# Reworking an Antibody Fv Against an Arachis DUF7054 Protein, Variant by Variant

The target was the DUF7054 domain-containing protein from Arachis.

Target sequence: MGGSVSSPGGSLKKSECGVGPTKMLLKVTVENSLGAIQVLMRPEDTVADLIKAVLSIYAYEKRRPPLKDTPPHSYDLHYSPFTLQSLNPNDKLKNLGSRNFFLCSRPPTF

Starting antibody, heavy then light chain, with residues numbered sequentially along each: VH: QVQLQQSGTELKKPGASVKISCKATGYTFTNYAMEWIKQRPGHGLEWIGEILPEEDTTNYNENFKGKATFTANTSSNTVYMQLSSLTSEDSAVYYCARDFVFGAFNYWGQGTLVTVSA VL: DIVMTQSQKFMSTSVGDRVSVTCKASQNIKDSLAWYQEKPGQSPKTLIYSASSRFSGVPDRFTGSASGTDFTLTITNVQSEDLAEYFCQQGFSDPLTFGGGTKLEIK

Here is the predicted structure of the unmutated complex.
């Protein structure tokens, strides 16, 4: 049984109101890579937070193909590989209505 | 037809260095990473690392950092691997191979025998 | 590092037989598994990628399959030219790693 390494960006904090933390299990397929990244996120996290977490896990697992050392804003998140419109980086995960996503690099604009 | 032609057999003394070439024909050289693999009898195959010629980007197996250095010459469609501070444990056949998909390789060079002896 | 284990170092078979070469990964690698054939005096040749996809020009008597972390290369109707060493290789995570090889002998 191999353990997944959780992203440190999702570190649990002690609940102040006596209610335990709520987490969402999300599956993100990275373009050109076999096998989705599974990640636990808080519902109030953003799309940008999810991209950062996925990239961190991908790098920690040394997944193939190696990704360029580029910032998280160089990537887009989509509902699927067939959806043209990317998600807004500031949208909260609880509002998206899906637990499955697709990550790809944004075409260069420079 | 894709072909990877490697340089010939090398006989070296301990402490020396060696530079092995791999010339690629039959495809767009800069579109694919080139992999390097070591084969010793009784030790199987070991991945040394890779170079992507377009940006001269290298990626080494930790066990070969400091031992192997990759370079590429896009004018001649040739990649090179230099091995430094040779010891008898560096005696092996070394292959170049072209990256394919999902971590597999699809074309292999003919191999270069390196023998290190006093 | 992901360890790839080919538990059978040697196998012996006859022309026309069916033989299976096995490979086990030390962790889940999805379908990121390749098979290579190395004939005596020749460099390796790619047979299978993505666990079950045949590379161009490979006869359909070579098939790859997977069950969890167990991978199998099956050769049906074995031919004399199938005398070779067979290696598995995981492509899931760096460093890329190979199985120890299985030498197939034809009697």
């Amino acid at each position: 049984m191999g353990g997944s390494v959780s992203s440190p960006g999702g570190s649990l904090k002690k609940s102040e109101c006596g209610v335990g933390p709520t987490k969402m299990l999300l599956k993100v397929t990275v373009e050109n890579s076999l096998g989705a990244i599974q990640v636990l996120m808080r519902p109030e996290d953003t799309v940008a937070d999810l991209i950062k977490a996925v990239l961190s896990i991908y790098a920690y697992e040394k997944r193939r193909p190696p990704l360029k050392d580029t910032p998280p804003h160089s990537y887009d998140l989509h509902y699927s590989p067939f959806t043209l419109q990317s998600l807004n980086p500031n949208d909260k995960l609880k509002n998206l209505g899906s637990r499955n996503f697709f990550l790809c690099s944004r075409p260069p604009t420079f | 037809q894709v072909q990877l032609q490697q340089s010939g057999t090398e006989l070296k003394k301990p402490g020396a260095s060696v530079k092995i070439s791999c010339k690629a024909t039959g495809y767009t050289f800069t579109n694919y990473a080139m992999e390097w693999i070591k084969q010793r009898p009784g030790h199987g195959l070991e991945w040394i690392g890779e170079i992507l010629p377009e940006e001269d980007t290298t990626n080494y197996n930790e066990n070969f950092k400091g031992k192997a250095t990759f370079t590429a010459n896009t004018s001649s469609n040739t990649v090179y691997m230099q091995l430094s501070s040779l010891t008898s444990e560096d005696s092996a056949v070394y292959y170049c191979a072209r990256d394919f998909v999902f971590g597999a390789f699809n074309y292999w060079g003919q191999g270069t025998l390196v023998t290190v002896s006093a | 590092d992901i360890v790839m284990t080919q538990s059978q170092k040697f196998m012996s078979t006859s022309v026309g037989d069916r033989v299976s070469v096995t490979c086990k990964a030390s962790q889940n690698i999805k379908d990121s598994l390749a098979w290579y054939q190395e004939k005596p005096g020749q460099s390796p040749k790619t047979l299978i990628y993505s666990a079950s996809s045949r590379f161009s020009g490979v006869p359909d008597r070579f098939t790859g399959s997977a069950s969890g972390t167990d991978f199998t290369l099956t050769i049906t109707n074995v031919q004399s030219e199938d005398l070779a060493e067979y290696f598995c290789q995981q492509g899931f995570s760096d460093p890329l790693t190979f199985g120890g090889g299985t030498k197939l002998e034809i009697k």

Structures and outcomes alike were computed, not measured: each variant's effect on binding was predicted by scoring interfaces that a model had generated.

## 1. Heavy E55D/T58I/D99F

With heavy E55D/T58I/D99F, the binder was predicted to rank far below the starting design, which remained the current lead. In that lead, heavy E55 in CDR-H2 formed a salt bridge with target K68, and heavy D99 in CDR-H3 formed one with target R64. Heavy T58, also in CDR-H2, had no lasting contact. The model found no reliable placement for the variant. D99F replaced an acid with a neutral ring opposite an arginine, a plausible source of trouble, but three mutations arrived together and none can be blamed alone.

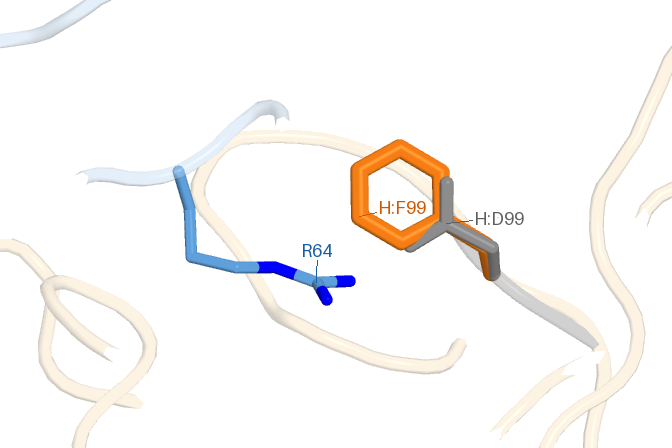
Heavy D99F near target R64, laid onto the earlier pose, with the old side chain gray, the new one orange and the target's residues blue. The close-ups each come from a single predicted structure, whose polar contacts are dashed; the text goes by what most predictions agree on, which may be fewer bonds.

## 2. Light S93D

Following light S93D, this binder was predicted to bind the target far more weakly, and the current lead stood. Light S93, in CDR-L3, had rested against target K62. With aspartate there, no trustworthy pose emerged. Because this mutation was tested alone, the predicted loss belongs to it. The reason is less clear: an acid beside a lysine might have been expected to fit, so the contacts do not explain the result.

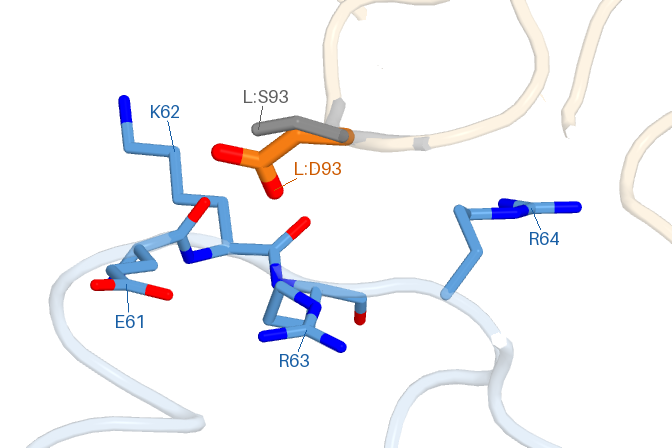
Light S93D near target E61, K62, R63 and R64, laid onto the earlier pose.

## 3. Heavy D99S/light S32Q/light G91A/light S93N

Against the target, this four-mutation variant was predicted to perform about on par with the current lead, which was kept. The binder had moved to a different pose. Heavy S99 made only slight contact with target K27, in place of the salt bridge from heavy D99 to target R64. Light Q32, in CDR-L1, used its side chain to hydrogen-bond with target S98 and with the backbone of target Y79 and N100. In CDR-L3, the backbone of light A91 hydrogen-bonded with target N100, and light N93 lay against target G97. The new polar contacts may have offset the lost ones, but the result says little about the original site.

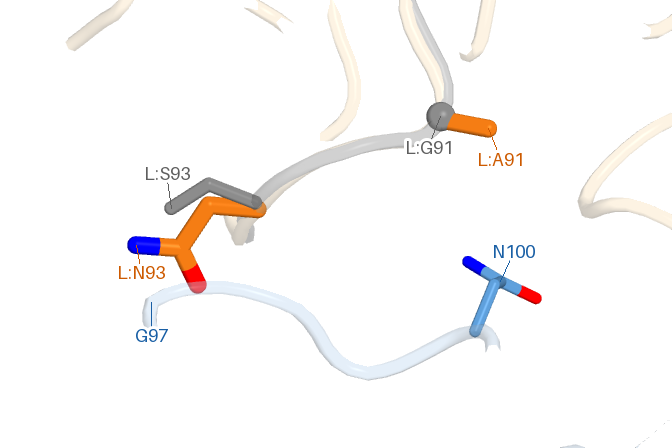
Light S93N and light G91A near target G97 and N100, with the old binder laid onto the new pose.

## 4. Light S93R

Light S93R was called as no real difference in predicted binding, and the current lead was retained. The small serine in CDR-L3 had rested on target K62. The arginine turned to target E61 instead, packing on it and forming a salt bridge. The opposite charges suit each other, yet the swap brought no predicted gain, perhaps because one contact was simply traded for another.

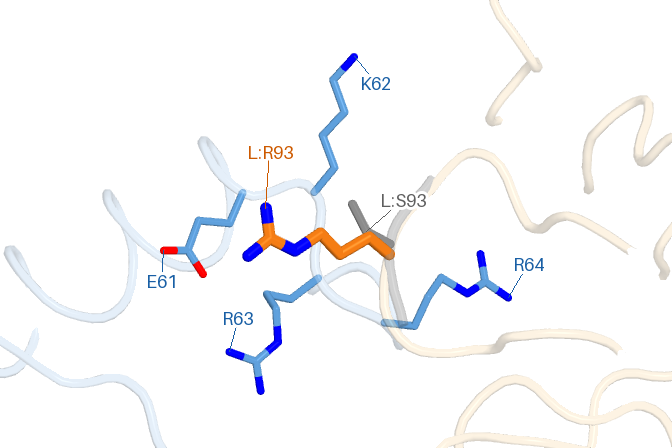
Light S93R near target E61, K62, R63 and R64.

## 5. Light D94S

Once light D94S was introduced, the binder became, by prediction, a weaker one, so the current lead was unchanged. Light D94, in CDR-L3, had been busy: its backbone hydrogen-bonded with the backbone of target K62, while the residue packed on target R64 and formed a salt bridge with it. The serine variant gave no dependable pose. Serine carries no charge, so it could not have restored the salt bridge, which is the likeliest reason for the drop.

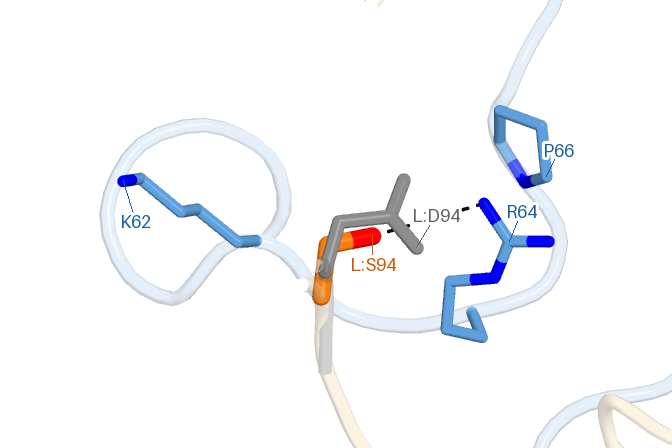
Light D94S near target K62, R64 and P66.

## 6. Heavy E55D

With heavy E55D alone, the binder was predicted to rank above the current lead, and it became the new one. The shorter aspartate in CDR-H2 kept the salt bridge with target K68 that glutamate had made. The contacts therefore do not show why the prediction improved. The trial does recast the first one: since this mutation was favorable by itself, the earlier failure more likely came from heavy T58I, heavy D99F or the combination.

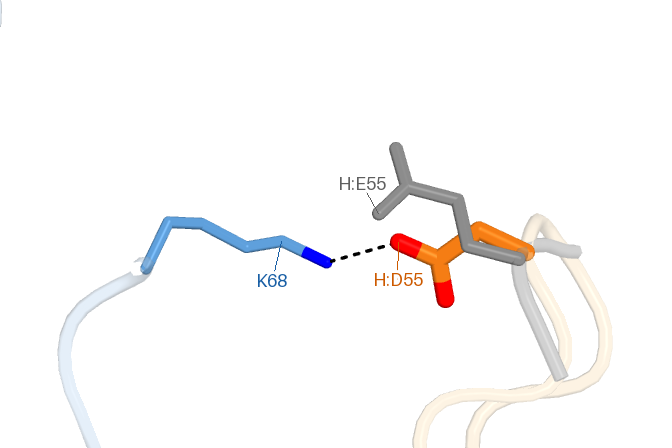
Heavy E55D near target K68.

## 7. Heavy L52I/heavy F102E/light S93N/light L96F

Following these four mutations, the binder was predicted to bind the target far more weakly, and the current lead, carrying heavy D55, stayed in place. There, heavy F102 in CDR-H3 packed on target N32, S33 and L34, and light L96 in CDR-L3 packed on target R64. Heavy L52 in CDR-H2 only grazed target K68, and light S93 had light contact with target E61 through R64. No credible pose was found for the variant. Putting a charged glutamate where an aromatic ring had met target L34 is a reasonable suspect, though the trial does not isolate it.

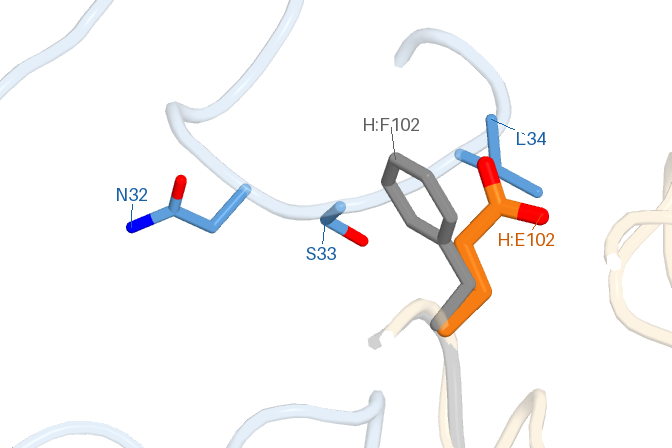
Heavy F102E near target N32, S33 and L34, laid onto the earlier pose.

## 8. Heavy E50S/heavy D55I/heavy F102L

Against the target, this triple variant was predicted to perform far worse than the current lead, which was not replaced. Two CDR-H2 acids were removed: heavy E50, which had bridged to target R64, and heavy D55, which had bridged to target K68. In CDR-H3, heavy F102 gave up its ring for leucine. The model could not place the result with confidence. Losing two charge pairs at once probably hurt, but the share owed to each mutation is unknown.

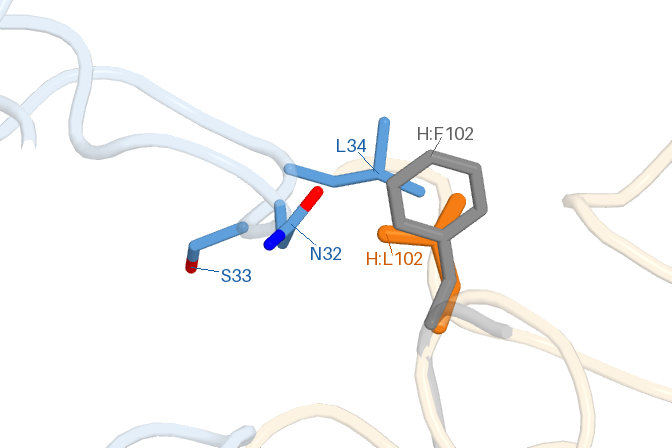
Heavy F102L near target N32, S33 and L34, laid onto the earlier pose.

## 9. Heavy F29I/heavy T57V/light S93T

Heavy F29I/heavy T57V/light S93T was called as much worse in predicted binding, and the current lead held. None of the three starting residues was a major contact. Heavy F29 in CDR-H1 had no steady contact, heavy T57 in CDR-H2 brushed target K68, and light S93 lightly touched target E61, K62, R63 and R64. The variant produced no pose worth trusting. Those contacts do not account for so large a predicted drop, nor do they single out a mutation.

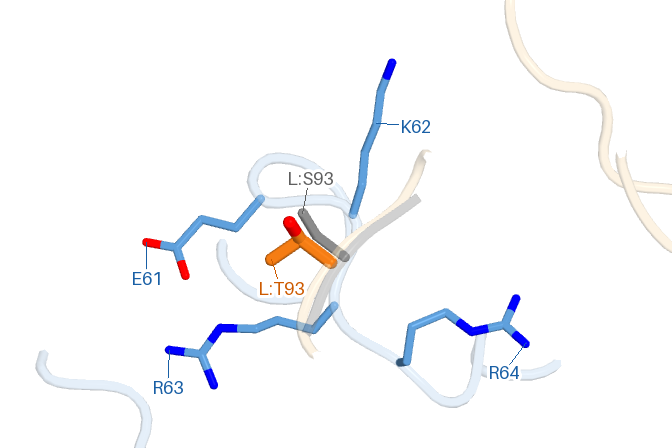
Light S93T near target E61, K62, R63 and R64.

## 10. Light S50Y

Once light S50Y was introduced, the binder became, by prediction, a far weaker one, and the current lead remained. Light S50 in CDR-L2 had made only slight contact with target L34. Tyrosine is much larger, and the model no longer settled on a reliable interface. Crowding is a plausible cause. As a single mutation, it shows that a position with little contact of its own can still be sensitive.

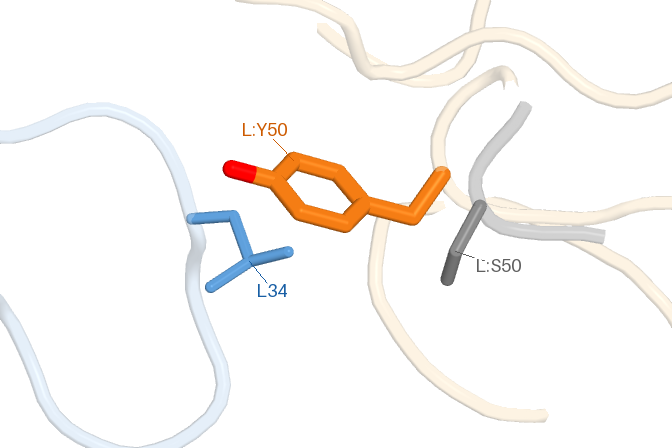
Light S50Y near target L34.

## 11. Heavy L52T/light D94N/light L96Y

With heavy L52T/light D94N/light L96Y, the binder was predicted to rank far below the current lead, which was kept. Light D94 had paired its charge with target R64 and its backbone with that of target K62. Light L96 had packed on target R64, and heavy L52 had just touched target K68. None of these contacts could be confirmed in the variant. Asparagine resembles aspartate in size but lacks its charge, so the lost salt bridge may again have mattered, as with light D94S, although two other mutations came along.

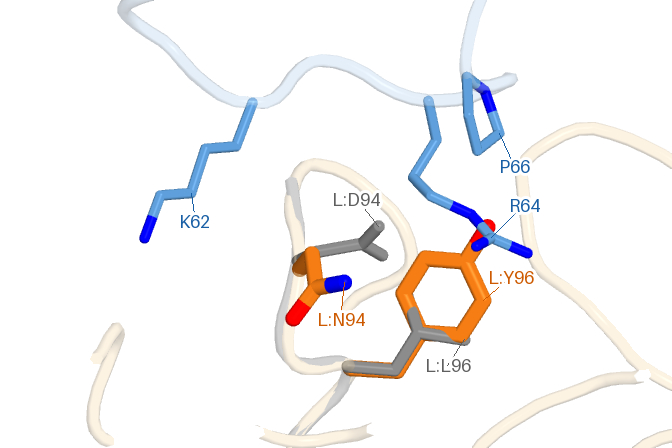
Light D94N and light L96Y near target K62, R64 and P66, laid onto the earlier pose.

## 12. Heavy E50Y/light S93T/light L96V

Following heavy E50Y/light S93T/light L96V, the binder was predicted to bind the target more strongly, and it became the current lead. Heavy Y50 gave up the salt bridge with target R64 and packed on target P66. Light T93 now rested on target K62 and R63, while light V96 still packed on target R64. Nearby, heavy L52 reached target P66 and heavy E54 packed on target K68. Heavy D55 exchanged its salt bridge with target K68 for a side-chain hydrogen bond to the backbone of target D69. An aromatic ring against proline is a favorable pairing and may have helped, but the gain belongs to the set.

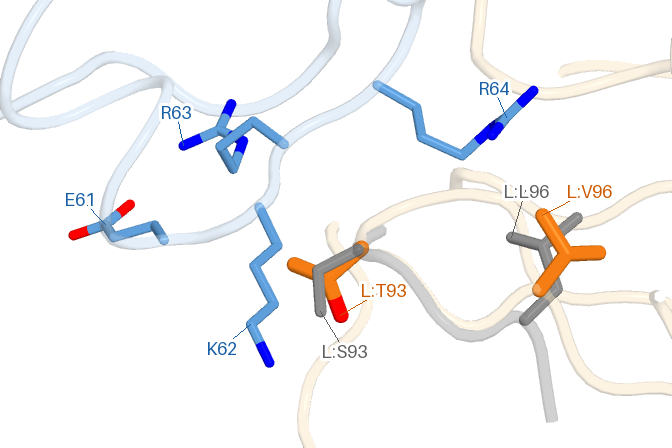
Light S93T and light L96V near target E61, K62, R63 and R64.

## 13. Heavy L52W/heavy D55K/heavy F102Y/light K30M

Against the target, this variant was predicted to perform better than the current lead, and it took over that role. Heavy W52 packed on target P66, L67 and K68, and its side chain hydrogen-bonded with the backbone of target L67. Heavy K55 packed on target K68 and formed a salt bridge with target D69. Heavy Y102 preserved the contacts of F102 with target N32, S33 and L34, including a backbone-to-backbone hydrogen bond with N32. Light M30 in CDR-L1 still packed on target L34 and G35. The backbone of heavy T30 gained a hydrogen bond to target K68, while heavy E54 lost its packing there. The broader tryptophan surface is one likely contributor, though the four mutations were not separated.

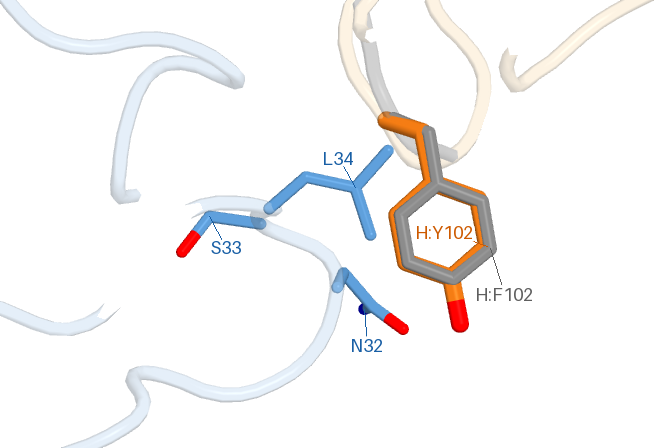
Heavy F102Y near target N32, S33 and L34.

## 14. Light T93P

Light T93P was called as far worse in predicted binding, so the current lead did not change. Light T93 had packed on target K62 and R63. With proline in its place, no solid pose was recovered. Proline restricts the backbone, which may not suit this stretch of CDR-L3, where both neighbors, light F92 and light D94, made backbone hydrogen bonds to the target.

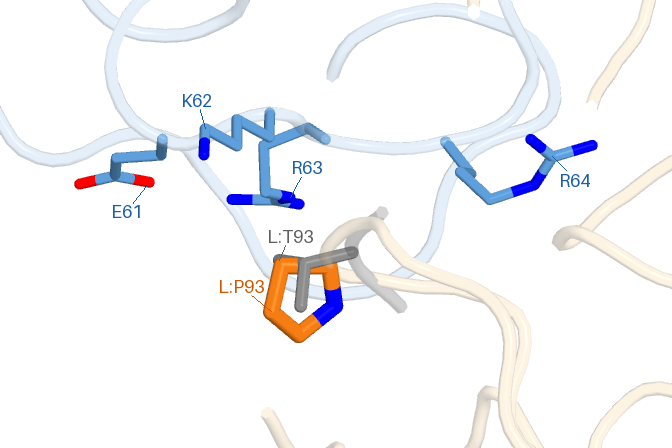
Light T93P near target E61, K62, R63 and R64, laid onto the earlier pose.

## 15. Heavy Y50F

Once heavy Y50F was introduced, the binder became, by prediction, neither tighter nor weaker to any clear degree, and the current lead kept its tyrosine. Both side chains packed on target P66. The two differ only by a hydroxyl, so the ring appears to be what counts here.

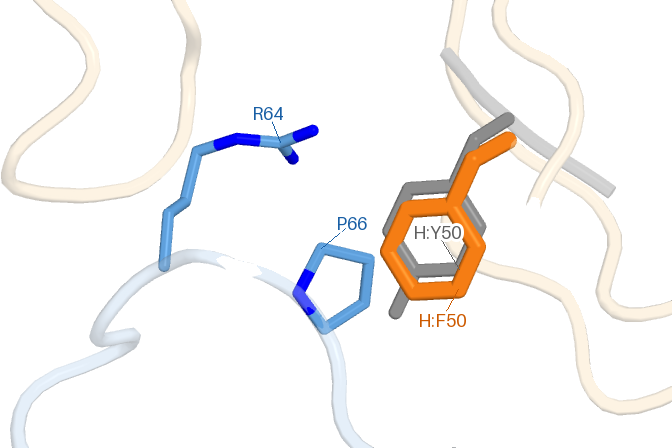
Heavy Y50F near target R64 and P66.

## 16. Heavy K55L/light F92H/light D94T/light V96L

With these four mutations, the binder was predicted to rank far below the current lead, which was retained. This time the pose could be read. Heavy L55 still packed on target K68 but lost the salt bridge with target D69. Light T94 kept its backbone hydrogen bond with target K62 and its packing on target R64, but not the salt bridge. Light H92 and light L96 held their predecessors' contacts, and light T93 lost its packing on target R63. The loss of two charge pairs is the clearest change, and a likely part of the cause.

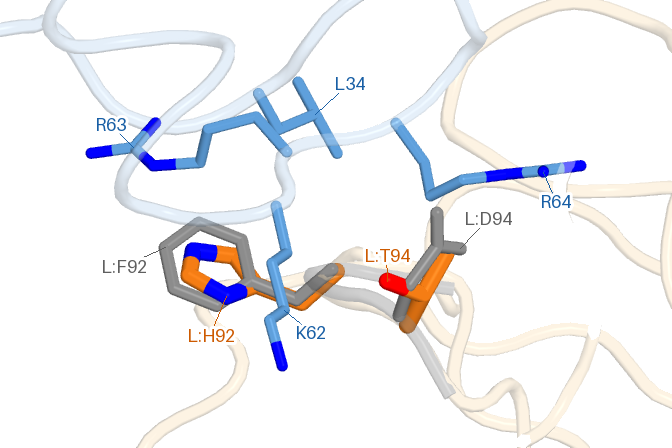
Light F92H and light D94T near target L34, K62, R63 and R64.

## 17. Heavy D99R/heavy Y102F/light S32F

Following heavy D99R/heavy Y102F/light S32F, the binder was predicted to bind the target far more weakly, and the current lead stood. Heavy D99 had formed a salt bridge with target R64, heavy Y102 had packed on target N32, S33 and L34, and light S32 had barely met target L34. The variant yielded no convincing pose. D99R set one positive charge against another, so repulsion is a strong suspect. Phenylalanine at heavy 102 had served in earlier leads, which makes it a less likely culprit.

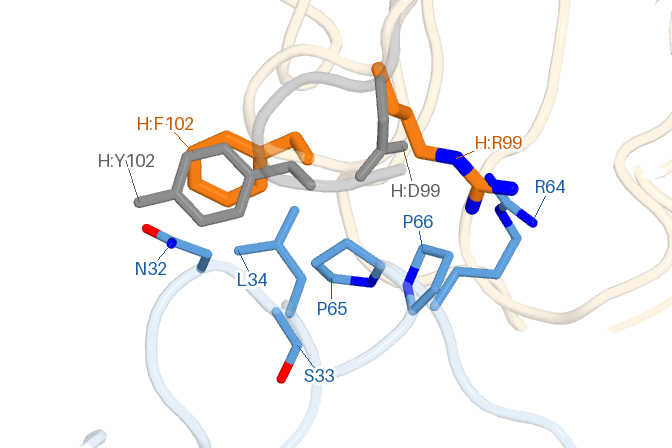
Heavy Y102F and heavy D99R near target N32, S33, L34, R64, P65 and P66, laid onto the earlier pose.

## 18. Light F92Y

Against the target, the light F92Y variant was predicted to perform about on par with the current lead, which kept its phenylalanine. Tyrosine preserved the packing on target R63 and the backbone-to-backbone hydrogen bond with target R64. It also added a hydrogen bond to target R63, yet no clear predicted benefit followed. An extra polar contact is not always worth something.

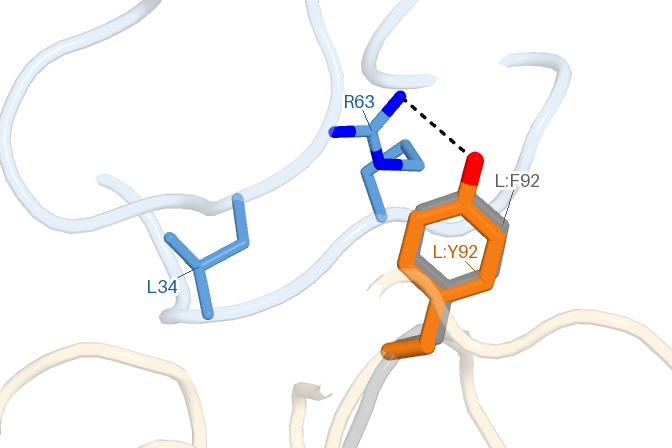
Light F92Y near target L34 and R63.

## The final design

The best design was the variant from trial 13, predicted to be far better than the starting antibody.

Final antibody, heavy then light chain: VH: QVQLQQSGTELKKPGASVKISCKATGYTFTNYAMEWIKQRPGHGLEWIGYIWPEKDTTNYNENFKGKATFTANTSSNTVYMQLSSLTSEDSAVYYCARDFVYGAFNYWGQGTLVTVSA VL: DIVMTQSQKFMSTSVGDRVSVTCKASQNIMDSLAWYQEKPGQSPKTLIYSASSRFSGVPDRFTGSASGTDFTLTITNVQSEDLAEYFCQQGFTDPVTFGGGTKLEIK

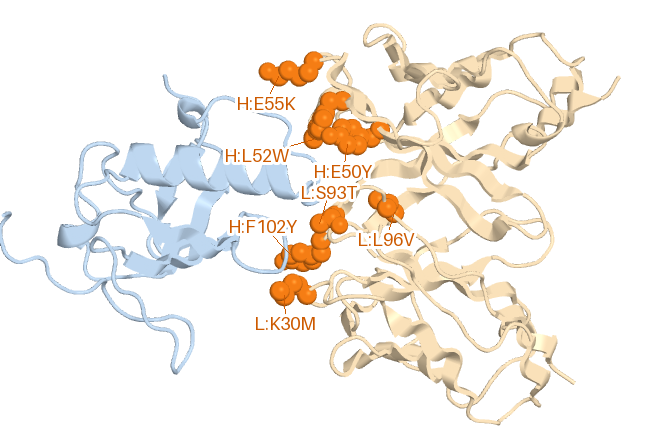
The whole final complex, with the target pale blue, the binder pale orange and the side chains that differ from the start shown as orange spheres.

## What this target wants from a binder

The predictions favor acids facing target R64. Light D94 has the firmest support: serine alone was worse, and asparagine and threonine appeared only in failing groups. Heavy D99 and heavy E35 also bridge to R64 in the final design. Phenylalanine and arginine at heavy 99 came only in failing groups, while serine there accompanied a different pose.

Around target P66 to K68, the predictions favor broad aromatic surfaces. Tyrosine and phenylalanine were interchangeable at heavy 50, and tryptophan at heavy 52 belonged to an improved set. Heavy 55 accepted aspartate, then lysine facing target D69; the uncharged isoleucine and leucine came only in failing groups.

Along target N32 to G35, an aromatic residue at heavy 102 and methionine at light 30 are the favored choices, though neither was tested alone. Glutamate and leucine at heavy 102 remain doubtful.

In CDR-L3, light 92 works with phenylalanine or tyrosine. Light 93 is best kept from aspartate and proline, each far worse alone; threonine sits in the final design, and arginine was neutral in the starting one. Light 96 suits a modest aliphatic side chain such as valine, with larger aromatics suspect but unproven. Light S50 is best left small.